The target is molybdenum cofactor guanylyltransferase from Roseateles: MRATALILCGGRATRMGGVDKPLQPFQGRALVHHVIERIAPQTGGRILISANRHLDDYRRLGHPVLPDPLPDFPGPLAGILAGLTALADARTASGPRLTDASDADGASPVDRGPDDRPPGDHSAGDRGPGDGNDRVGTDWLLVVGGDCPWLPTDLLDRLAAGLAPDHSAAMALGREAPGEPLRPQPLASLIHVRHRAGLAAALDAGERRVEGWLRSLPLARVAFDRPADERAFANINDRSELERLERLDRG

The starting binder is a nanobody, numbered sequentially along its chain rather than by an antibody scheme: QVQLQESGGGLVQAGGSLRLSCAASRSLSSSVIMNWYRQPPGMQRELVATILGSDLTMYADSVKGRFTISRDRARNTVYLQMNSLKPEDTGVYYCNAYRLNAPAFKLLEYWGQGTQVTVSS

Modelled complex:
Amino acid sequence: MRATALILCGGRATRMGGVDKPLQPFQGRALVHHVIERIAPQTGGRILISANRHLDDYRRLGHPVLPDPLPDFPGPLAGILAGLTALADARTASGPRLTDASDADGASPVDRGPDDRPPGDHSAGDRGPGDGNDRVGTDWLLVVGGDCPWLPTDLLDRLAAGLAPDHSAAMALGREAPGEPLRPQPLASLIHVRHRAGLAAALDAGERRVEGWLRSLPLARVAFDRPADERAFANINDRSELERLERLDRG
Amino acid sequence: QVQLQESGGGLVQAGGSLRLSCAASRSLSSSVIMNWYRQPPGMQRELVATILGSDLTMYADSVKGRFTISRDRARNTVYLQMNSLKPEDTGVYYCNAYRLNAPAFKLLEYWGQGTQVTVSS
Repeated sequence: MRATALILCGGRATRMGGVDKPLQPFQGRALVHHVIERIAPQTGGRILISANRHLDDYRRLGHPVLPDPLPDFPGPLAGILAGLTALADARTASGPRLTDASDADGASPVDRGPDDRPPGDHSAGDRGPGDGNDRVGTDWLLVVGGDCPWLPTDLLDRLAAGLAPDHSAAMALGREAPGEPLRPQPLASLIHVRHRAGLAAALDAGERRVEGWLRSLPLARVAFDRPADERAFANINDRSELERLERLDRG
Repeated sequence: QVQLQESGGGLVQAGGSLRLSCAASRSLSSSVIMNWYRQPPGMQRELVATILGSDLTMYADSVKGRFTISRDRARNTVYLQMNSLKPEDTGVYYCNAYRLNAPAFKLLEYWGQGTQVTVSS
């Protein structure tokens, strides 16, 4: 599956001692840098960062930064809306085809240039084997938090594999520490771009909780219950914990 | 290339009103997110109001109920109606727009030059 990642770096829950938690150092680099390293191979480098503060610091990471359209840290849904809006707008702006090479450095080479064959062509060729894993295309937003340095390296693939044909969103169920029960992880989710208008309406109606909104969608719940997943969704709550984990994680 | 031009700033007494305009040099796409920012003296620029392509509007708490963002698509113009102005509303007000260019995967961002608003007590 092909998706664009949205890394959520805004909001009060991401602050640590008056500084954004995703910008806190971990093993000599910002926490968000480690998230990017885990996610970038999964999305082919297609990453958007959602942030309200320190925008230039996030821009130095080399990915587009979307300002959150709600100014006063109203929760993650506004950042998600910005991400879905950006994806929806990119599809409309490109039009029915990308016949113009002026977008030469495009991250999505979507040239379905018409190999117009007359009807009655041979059985030897369908359109050739496109990469079958991009049938969903860039219509999907992979939403993750900017402060989770151990996110699964197969997060996208496992969320996508959990989708039934009538699903248009997926959410991870994961443990926050070894031995804990599986819990909803709404900031480890996959959302179809078609939900942009519905999310805007939900925000206008007062919805602010990501899990609450996700439950209103055709949602797959995907268990991350392998031994390698035990720490994948760990929440680092203070600087002492960060420093302790830094000493343990020498990789 | 979109160019944004603000107008409507000036000096006003506390409790007064001003209407700022942001004219775009080209048609405003329904996909473009439009914002008003302000920069108070000696402070960083802060987001004041947003209007999305769906015309959903959002406001900073400090201006909610007093300011209204709106759009005239026929004139390619976004407005900020500012009522019940306070001295703390003093600053340079900037119009901003952005969208993602999908093929290049780059954020296209446009800023106006700014218009000064001064609210005297």

The site on the target is largely nonpolar. It takes in strands carrying Thr4, Ile47, Leu48, Leu66 and Pro67, a loop from Pro69 to Phe73, a helix from Ala78 to Ala90, and a second helix bearing Arg196, Leu203 and Asp204. All the structures and binding outcomes here come from computer prediction, with nothing measured at the bench. Each variant is compared with the working design, the best one so far.

We begin with p.Ile33Leu/p.Ala104Leu, and the modelled interface improves. In CDR1, the binder's Ile33 rests on target Thr85, whereas Leu33, in a shifted pose, reaches Leu66 and Pro69. Leucine branches farther from the backbone, which may suit that nonpolar patch. Binder position 104 has no steady contact before or after, though we cannot exclude a contribution. Both changes are carried forward.

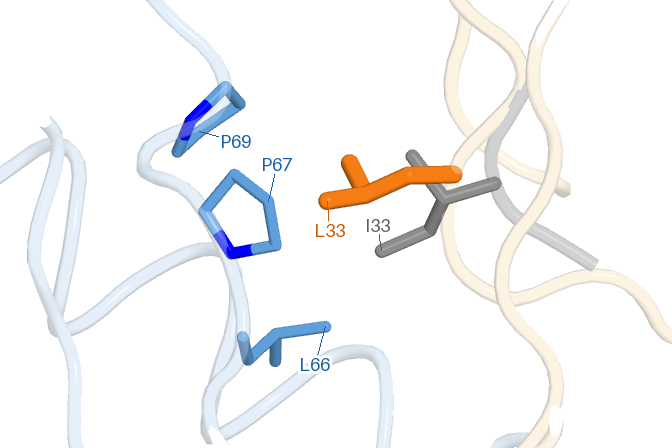
The change p.Ile33Leu beside target Leu66, Pro67 and Pro69, with the old binder laid onto the new pose, the old side chain gray, the new one orange and target residues blue. Only one of the repeated predictions is pictured each time, with dashes for its possible hydrogen bonds; the text follows the consensus of the predictions, so the two can differ.

Next, p.Leu100Phe/p.Ala102Ile/p.Pro103Asp is predicted to boost binding greatly. All three lie in CDR3. The binder's Phe100 keeps leucine's contact with target Ala86 and also reaches Leu48, Ile102 sets a larger side chain against Ala90, and Asp103 grazes Arg117 where proline had no steady partner. Fuller hydrophobic packing is a plausible reason, but no single change can take the credit. All three enter the working design.

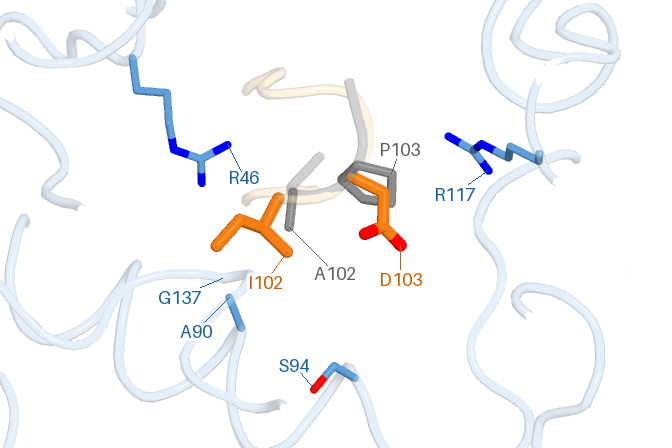
The changes p.Ala102Ile/p.Pro103Asp with target Arg46, Ala90 and Arg117.

With p.Ser30Asn/p.Met58Tyr, the modelled interface deteriorates sharply. The binder's Asn30 sits against target Asp89, which serine only brushes. In CDR2, Met58 lies across target Pro69 and Leu70, and Tyr58 keeps only Leu70. Binder Val32 also leaves target Thr85, and Leu47 leaves Pro71. A rigid ring may fit this loop less well than flexible methionine.

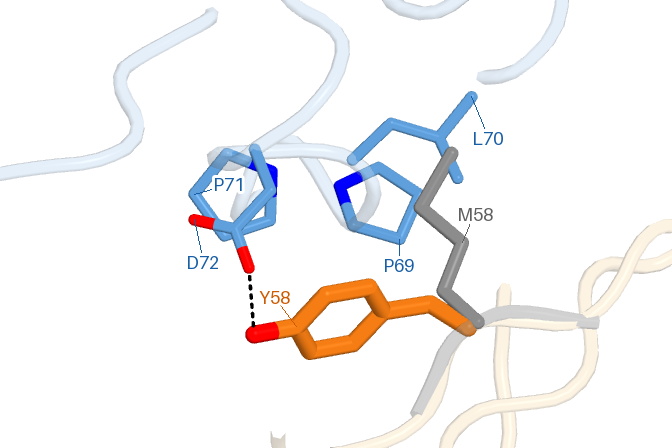
The change p.Met58Tyr at target Pro69 to Asp72, with the old binder laid onto the new pose.

The pair p.Ser31Lys/p.Leu104Tyr is predicted to impair binding. Binder Lys31 only skims target Asp89, as serine does, so its charge gains no salt bridge. Tyr104 loses leucine's faint touch on target Arg117, and the binder's Val32 again slips off Thr85. These small differences leave the cause unclear.

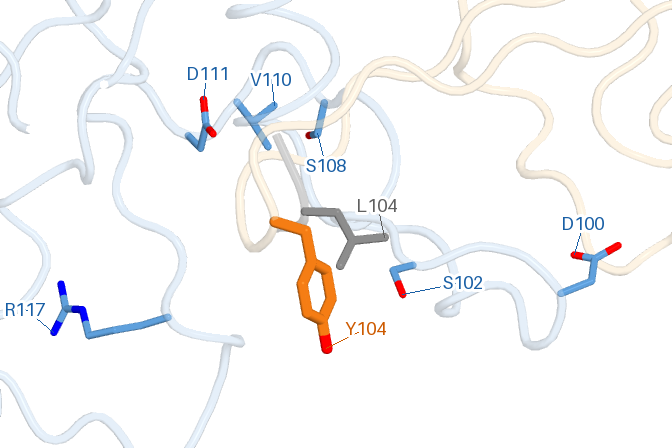
The change p.Leu104Tyr near target Asp111 and Arg117.

The variant p.Ser30Asn/p.Leu56Ile/p.Met58Tyr is predicted to be severely damaging. Binder Asn30 meets target Asp89, and Ile56 keeps leucine's partners, Leu203 and Asp204. Tyr58 now covers target Leu70, Pro71 and Phe73, but gives up Pro69, whose backbone also loses its hydrogen bond from binder Thr50. Reaching new neighbours need not make a better fit.

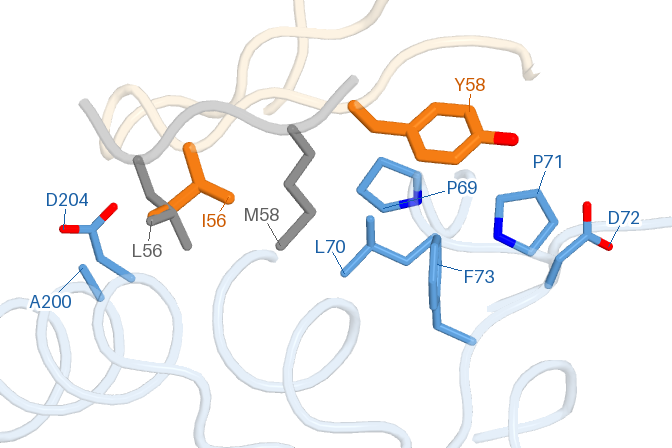
The changes p.Leu56Ile/p.Met58Tyr with target Pro69 to Phe73, Ala200 and Asp204.

For p.Ser30Asn/p.Ser31Ala/p.Met58Tyr, predicted binding again diminishes steeply. Binder Asn30 lies on target Asp89, Ala31 brushes Thr85 and Asp89, and Tyr58 trades Pro69 for Phe73. Asn30 and Tyr58 have so far always come together, so we cannot separate their effects.

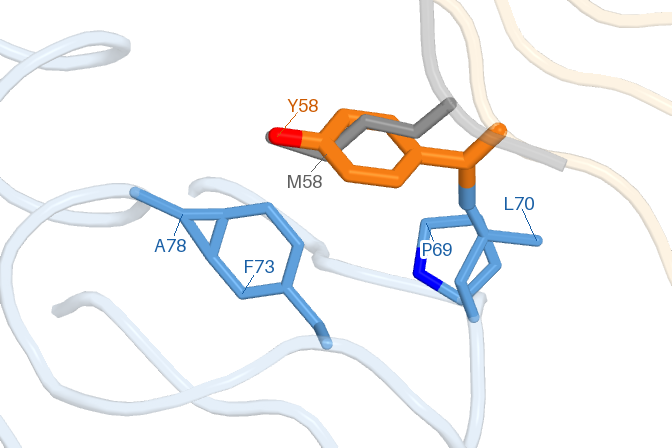
The change p.Met58Tyr among target Pro69, Leu70, Phe73 and Ala78.

Now take p.Ser31Thr/p.Tyr59Ile/p.Leu107Asn, which is predicted to impair binding heavily. Binder positions 31 and 59 stay marginal, near target Asp89 and Leu70 respectively. The clearer difference is in CDR3, where Leu107 lies against target Leu66 and Asn107 instead hydrogen bonds to the backbone of Val65. That bond may be poor compensation for nonpolar packing, since polar groups must shed water to form it.

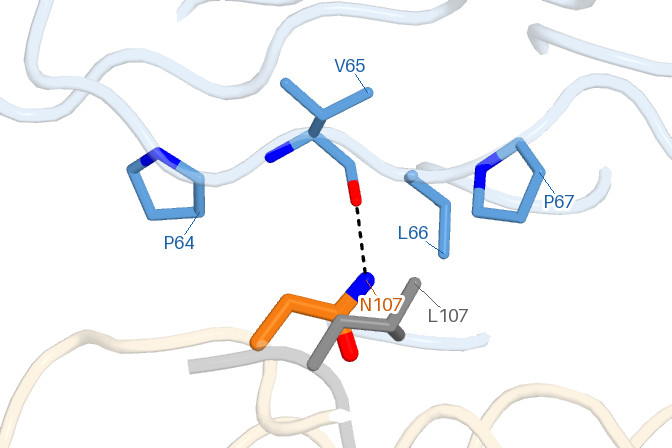
The change p.Leu107Asn along target Pro64 to Pro67.

Under p.Gly53Asp/p.Glu109Gln, the modelled interface deteriorates badly. The binder's Gly53 sits lightly against target Thr85, Asp89 and Arg196, and aspartate there puts a negative charge close to Asp89, probably a repulsive pairing. Binder Gln109 also gives up glutamate's weak contact with target Arg59, only grazing Ala107 and Ser108.

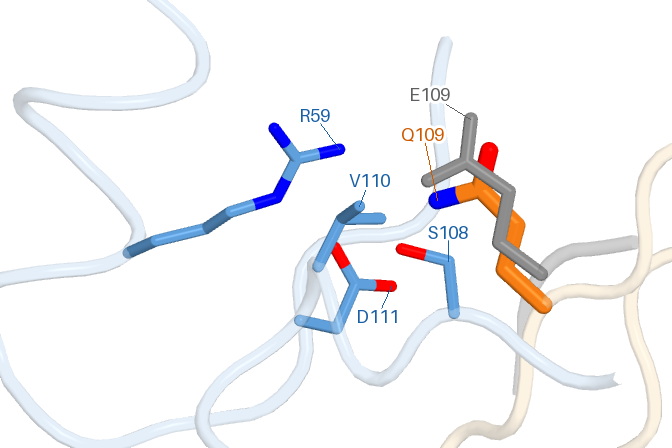
The change p.Glu109Gln with target Arg59, Ser108, Val110 and Asp111.

The combination p.Leu56Arg/p.Met58Val/p.Arg99Tyr is predicted to be very damaging. Binder Arg56 keeps target Leu203, adds Phe73 and forms a salt bridge with Asp204, but comes near the like-charged Arg208. The shorter Val58 hardly reaches the target loop that methionine lies across. Tyr99 forfeits arginine's salt bridge to the target's Asp103, and binder Leu33 and Thr50 lose their holds on Pro67 and Pro69. The new charge pairs, including binder Lys64 with target Asp72, apparently cannot offset these losses.

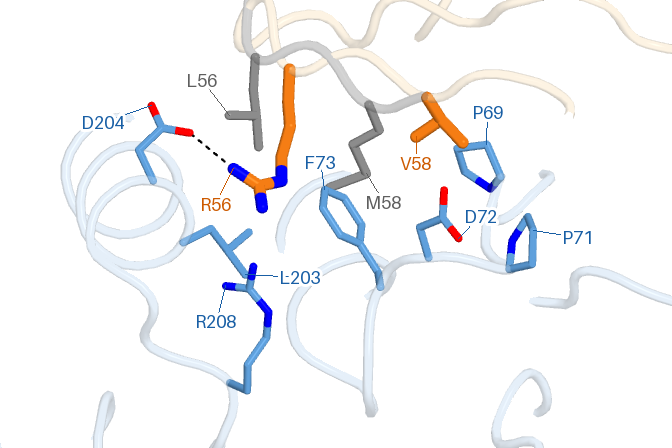
The changes p.Leu56Arg/p.Met58Val with target Pro69, Phe73, Leu203, Asp204 and Arg208.

We turn to p.Ser29Gly/p.Leu107Thr/p.Leu108Ile, where predicted binding diminishes. Binder position 29 has no steady partner either way. Thr107 retains target Leu66, adds Pro64 and hydrogen bonds to the Val65 backbone, while Ile108 loses leucine's contact with the target's Asp103. That loss, threonine's smaller nonpolar surface or a looser CDR1 with glycine could each contribute.

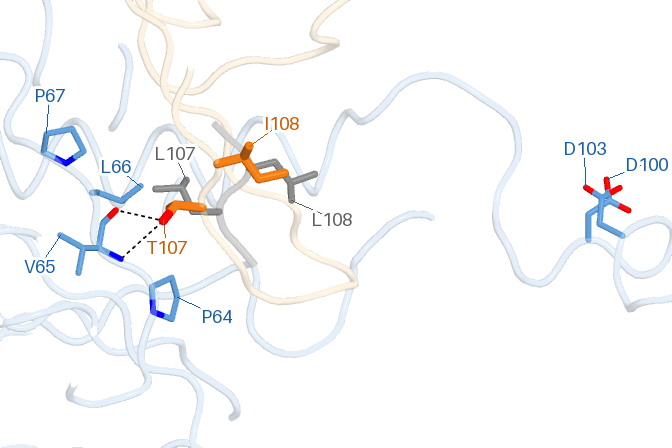
The changes p.Leu107Thr/p.Leu108Ile with target Pro64 to Pro67, Asp100 and Asp103.

With p.Leu33Asn/p.Phe105Trp/p.Tyr110Phe, the modelled interface deteriorates drastically, and the nanobody docks differently. The binder's Phe105 nestles among target Thr4, Arg46, Ile47, Leu48 and Pro64, but Trp105 ends up by Pro67, Pro69 and the helix around Ala82. Binder Asn33 leaves target Pro67 to hydrogen bond with His63 and the Gly45 backbone, and Phe110 loses a faint contact. Tryptophan may be too large for the original pocket, although a polar residue at 33 could also unseat the binder.

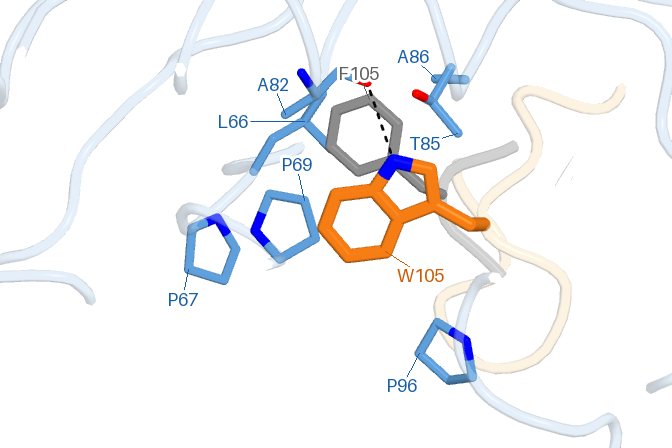
The change p.Phe105Trp with target Pro67, Pro69, Ala82, Thr85 and Ala86, the old binder laid onto the new pose.

The variant p.Leu52Trp/p.Arg99Lys/p.Leu107Tyr is predicted to impair binding severely. The model cannot place it reliably, so we can reason only from the old contacts: binder Leu52 on target Leu81 and Ala82, Arg99 paired with the target's Asp103, and Leu107 on Leu66. Bulky rings in place of the two leucines may crowd the interface.

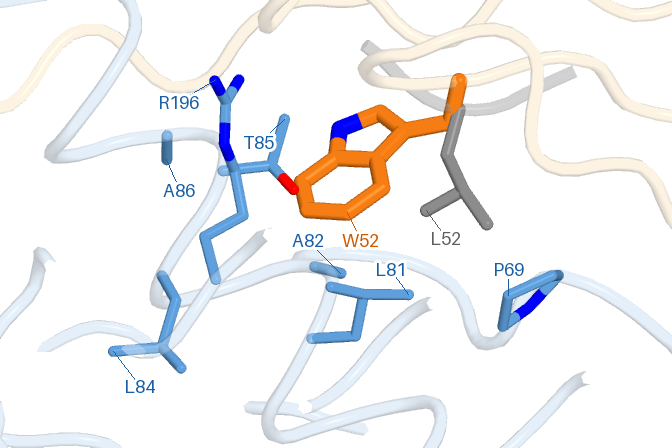
The change p.Leu52Trp near target Leu81, Ala82 and Thr85, with the variant laid onto the earlier design's pose.

Then comes p.Ser30Asn/p.Ser54Arg/p.Tyr98Leu, predicted to be advantageous. Binder Asn30 settles on target Asp89, Arg54 makes less contact with Arg196 than serine does, and Leu98 preserves tyrosine's packing on Pro67. As the pose shifts, binder Met58 gains target Phe73, while Leu47 loses Pro71 and Thr50 loses its bond to Pro69. The contacts offer no clear explanation for the gain. They do come with Asn30 present, which makes Tyr58 the likelier culprit in their earlier pairings. All three changes join the working design.

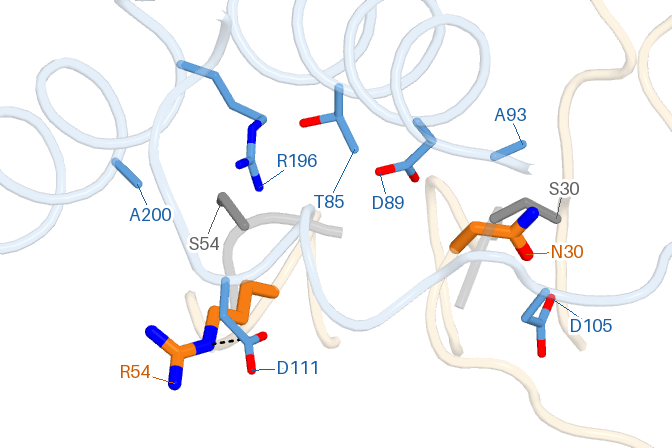
The changes p.Ser30Asn/p.Ser54Arg with target Thr85, Asp89, Ala93 and Arg196.

On this new background, p.Ser31Ala/p.Leu56Ile/p.Met58Tyr is predicted to diminish binding. Binder Ala31 remains peripheral, and Ile56 moves from target Leu203 and Asp204 to Leu81 and Ala200. Tyr58 holds target Leu70 and Phe73 but once more misses Pro69, consistent with methionine fitting this loop better.

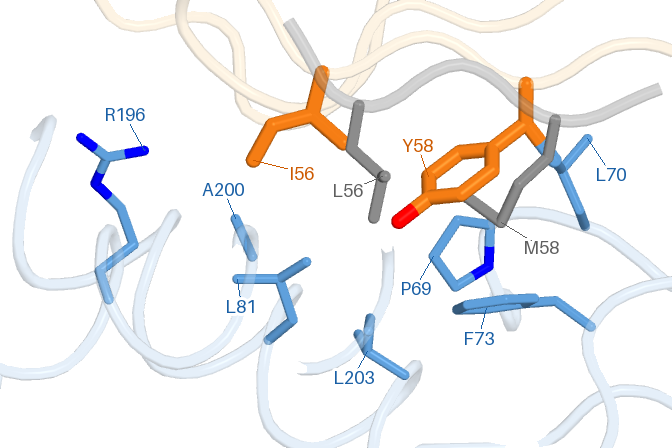
The changes p.Leu56Ile/p.Met58Tyr with target Pro69, Leu70, Phe73, Leu81, Ala200 and Leu203.

The related p.Leu56Ile/p.Met58Tyr/p.Asn101Asp is predicted to be strongly damaging. Binder Ile56 makes the same move, and Tyr58 keeps only target Leu70 of methionine's three partners. Binder position 101 has no steady contact as either residue, so any effect of its new charge is presumably indirect.

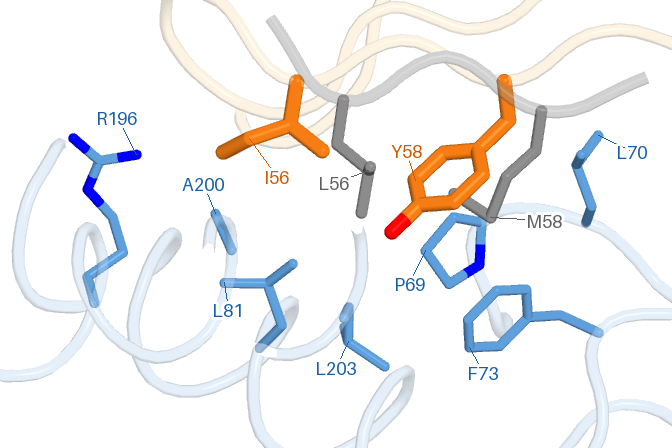
The changes p.Leu56Ile/p.Met58Tyr with target Pro69, Leu70, Phe73, Leu81 and Ala200.

With p.Leu98Asn/p.Phe105Leu, predicted binding diminishes dramatically, and no dependable pose emerges. Binder Leu98 offers a nonpolar surface to target Pro67, which asparagine would poorly replace, and leucine at 105 may underfill the pocket that phenylalanine occupies. Either change could be responsible.

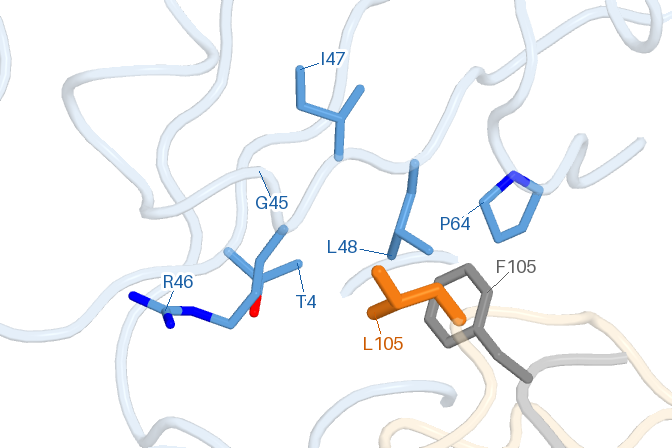
The change p.Phe105Leu among target Thr4, Arg46, Ile47, Leu48 and Pro64.

The best design overall carries p.Ser30Asn/p.Ile33Leu/p.Ser54Arg/p.Tyr98Leu/p.Leu100Phe/p.Ala102Ile/p.Pro103Asp/p.Ala104Leu, and its confidently modelled interface is far better than the starting one: QVQLQESGGGLVQAGGSLRLSCAASRSLSNSVLMNWYRQPPGMQRELVATILGRDLTMYADSVKGRFTISRDRARNTVYLQMNSLKPEDTGVYYCNALRFNIDLFKLLEYWGQGTQVTVSS

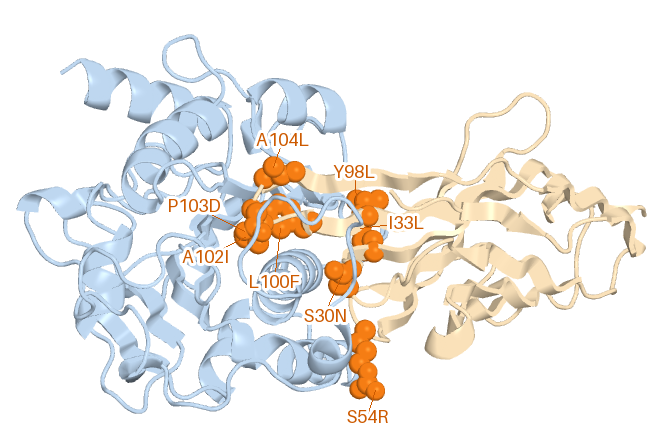
The whole final complex, with the target pale blue, the binder pale orange and side chains that differ from the start as orange spheres.

So what does this target want? Bearing in mind that the changes always come in groups, the predictions favor well-fitted hydrophobic side chains. In CDR3, that means Phe105 in the pocket around target Ile47 and Leu48, Phe100 on Leu48 and Ala86, Ile102 on Ala90 and Thr138, and Leu107 on Leu66. Binder Leu33 and Leu98 cover target Pro67, while Val32 and Leu52 line the helix around Ala82. In CDR2, they favor Leu56 against target Leu203 and Asp204, and flexible Met58 across Pro69, Leu70 and Phe73. Polar residues suit the edges, with binder Asn30 on target Asp89 and binder Asp103 forming a salt bridge to Arg97.

The predictions disfavor variants that replace binder Met58 with tyrosine or valine, resize Phe105, put large rings at 52 and 107, or make 33, 98 or 107 polar. They also argue against an acidic residue at binder position 53, close to target Asp89, and against giving up snug packing for a new hydrogen bond or salt bridge.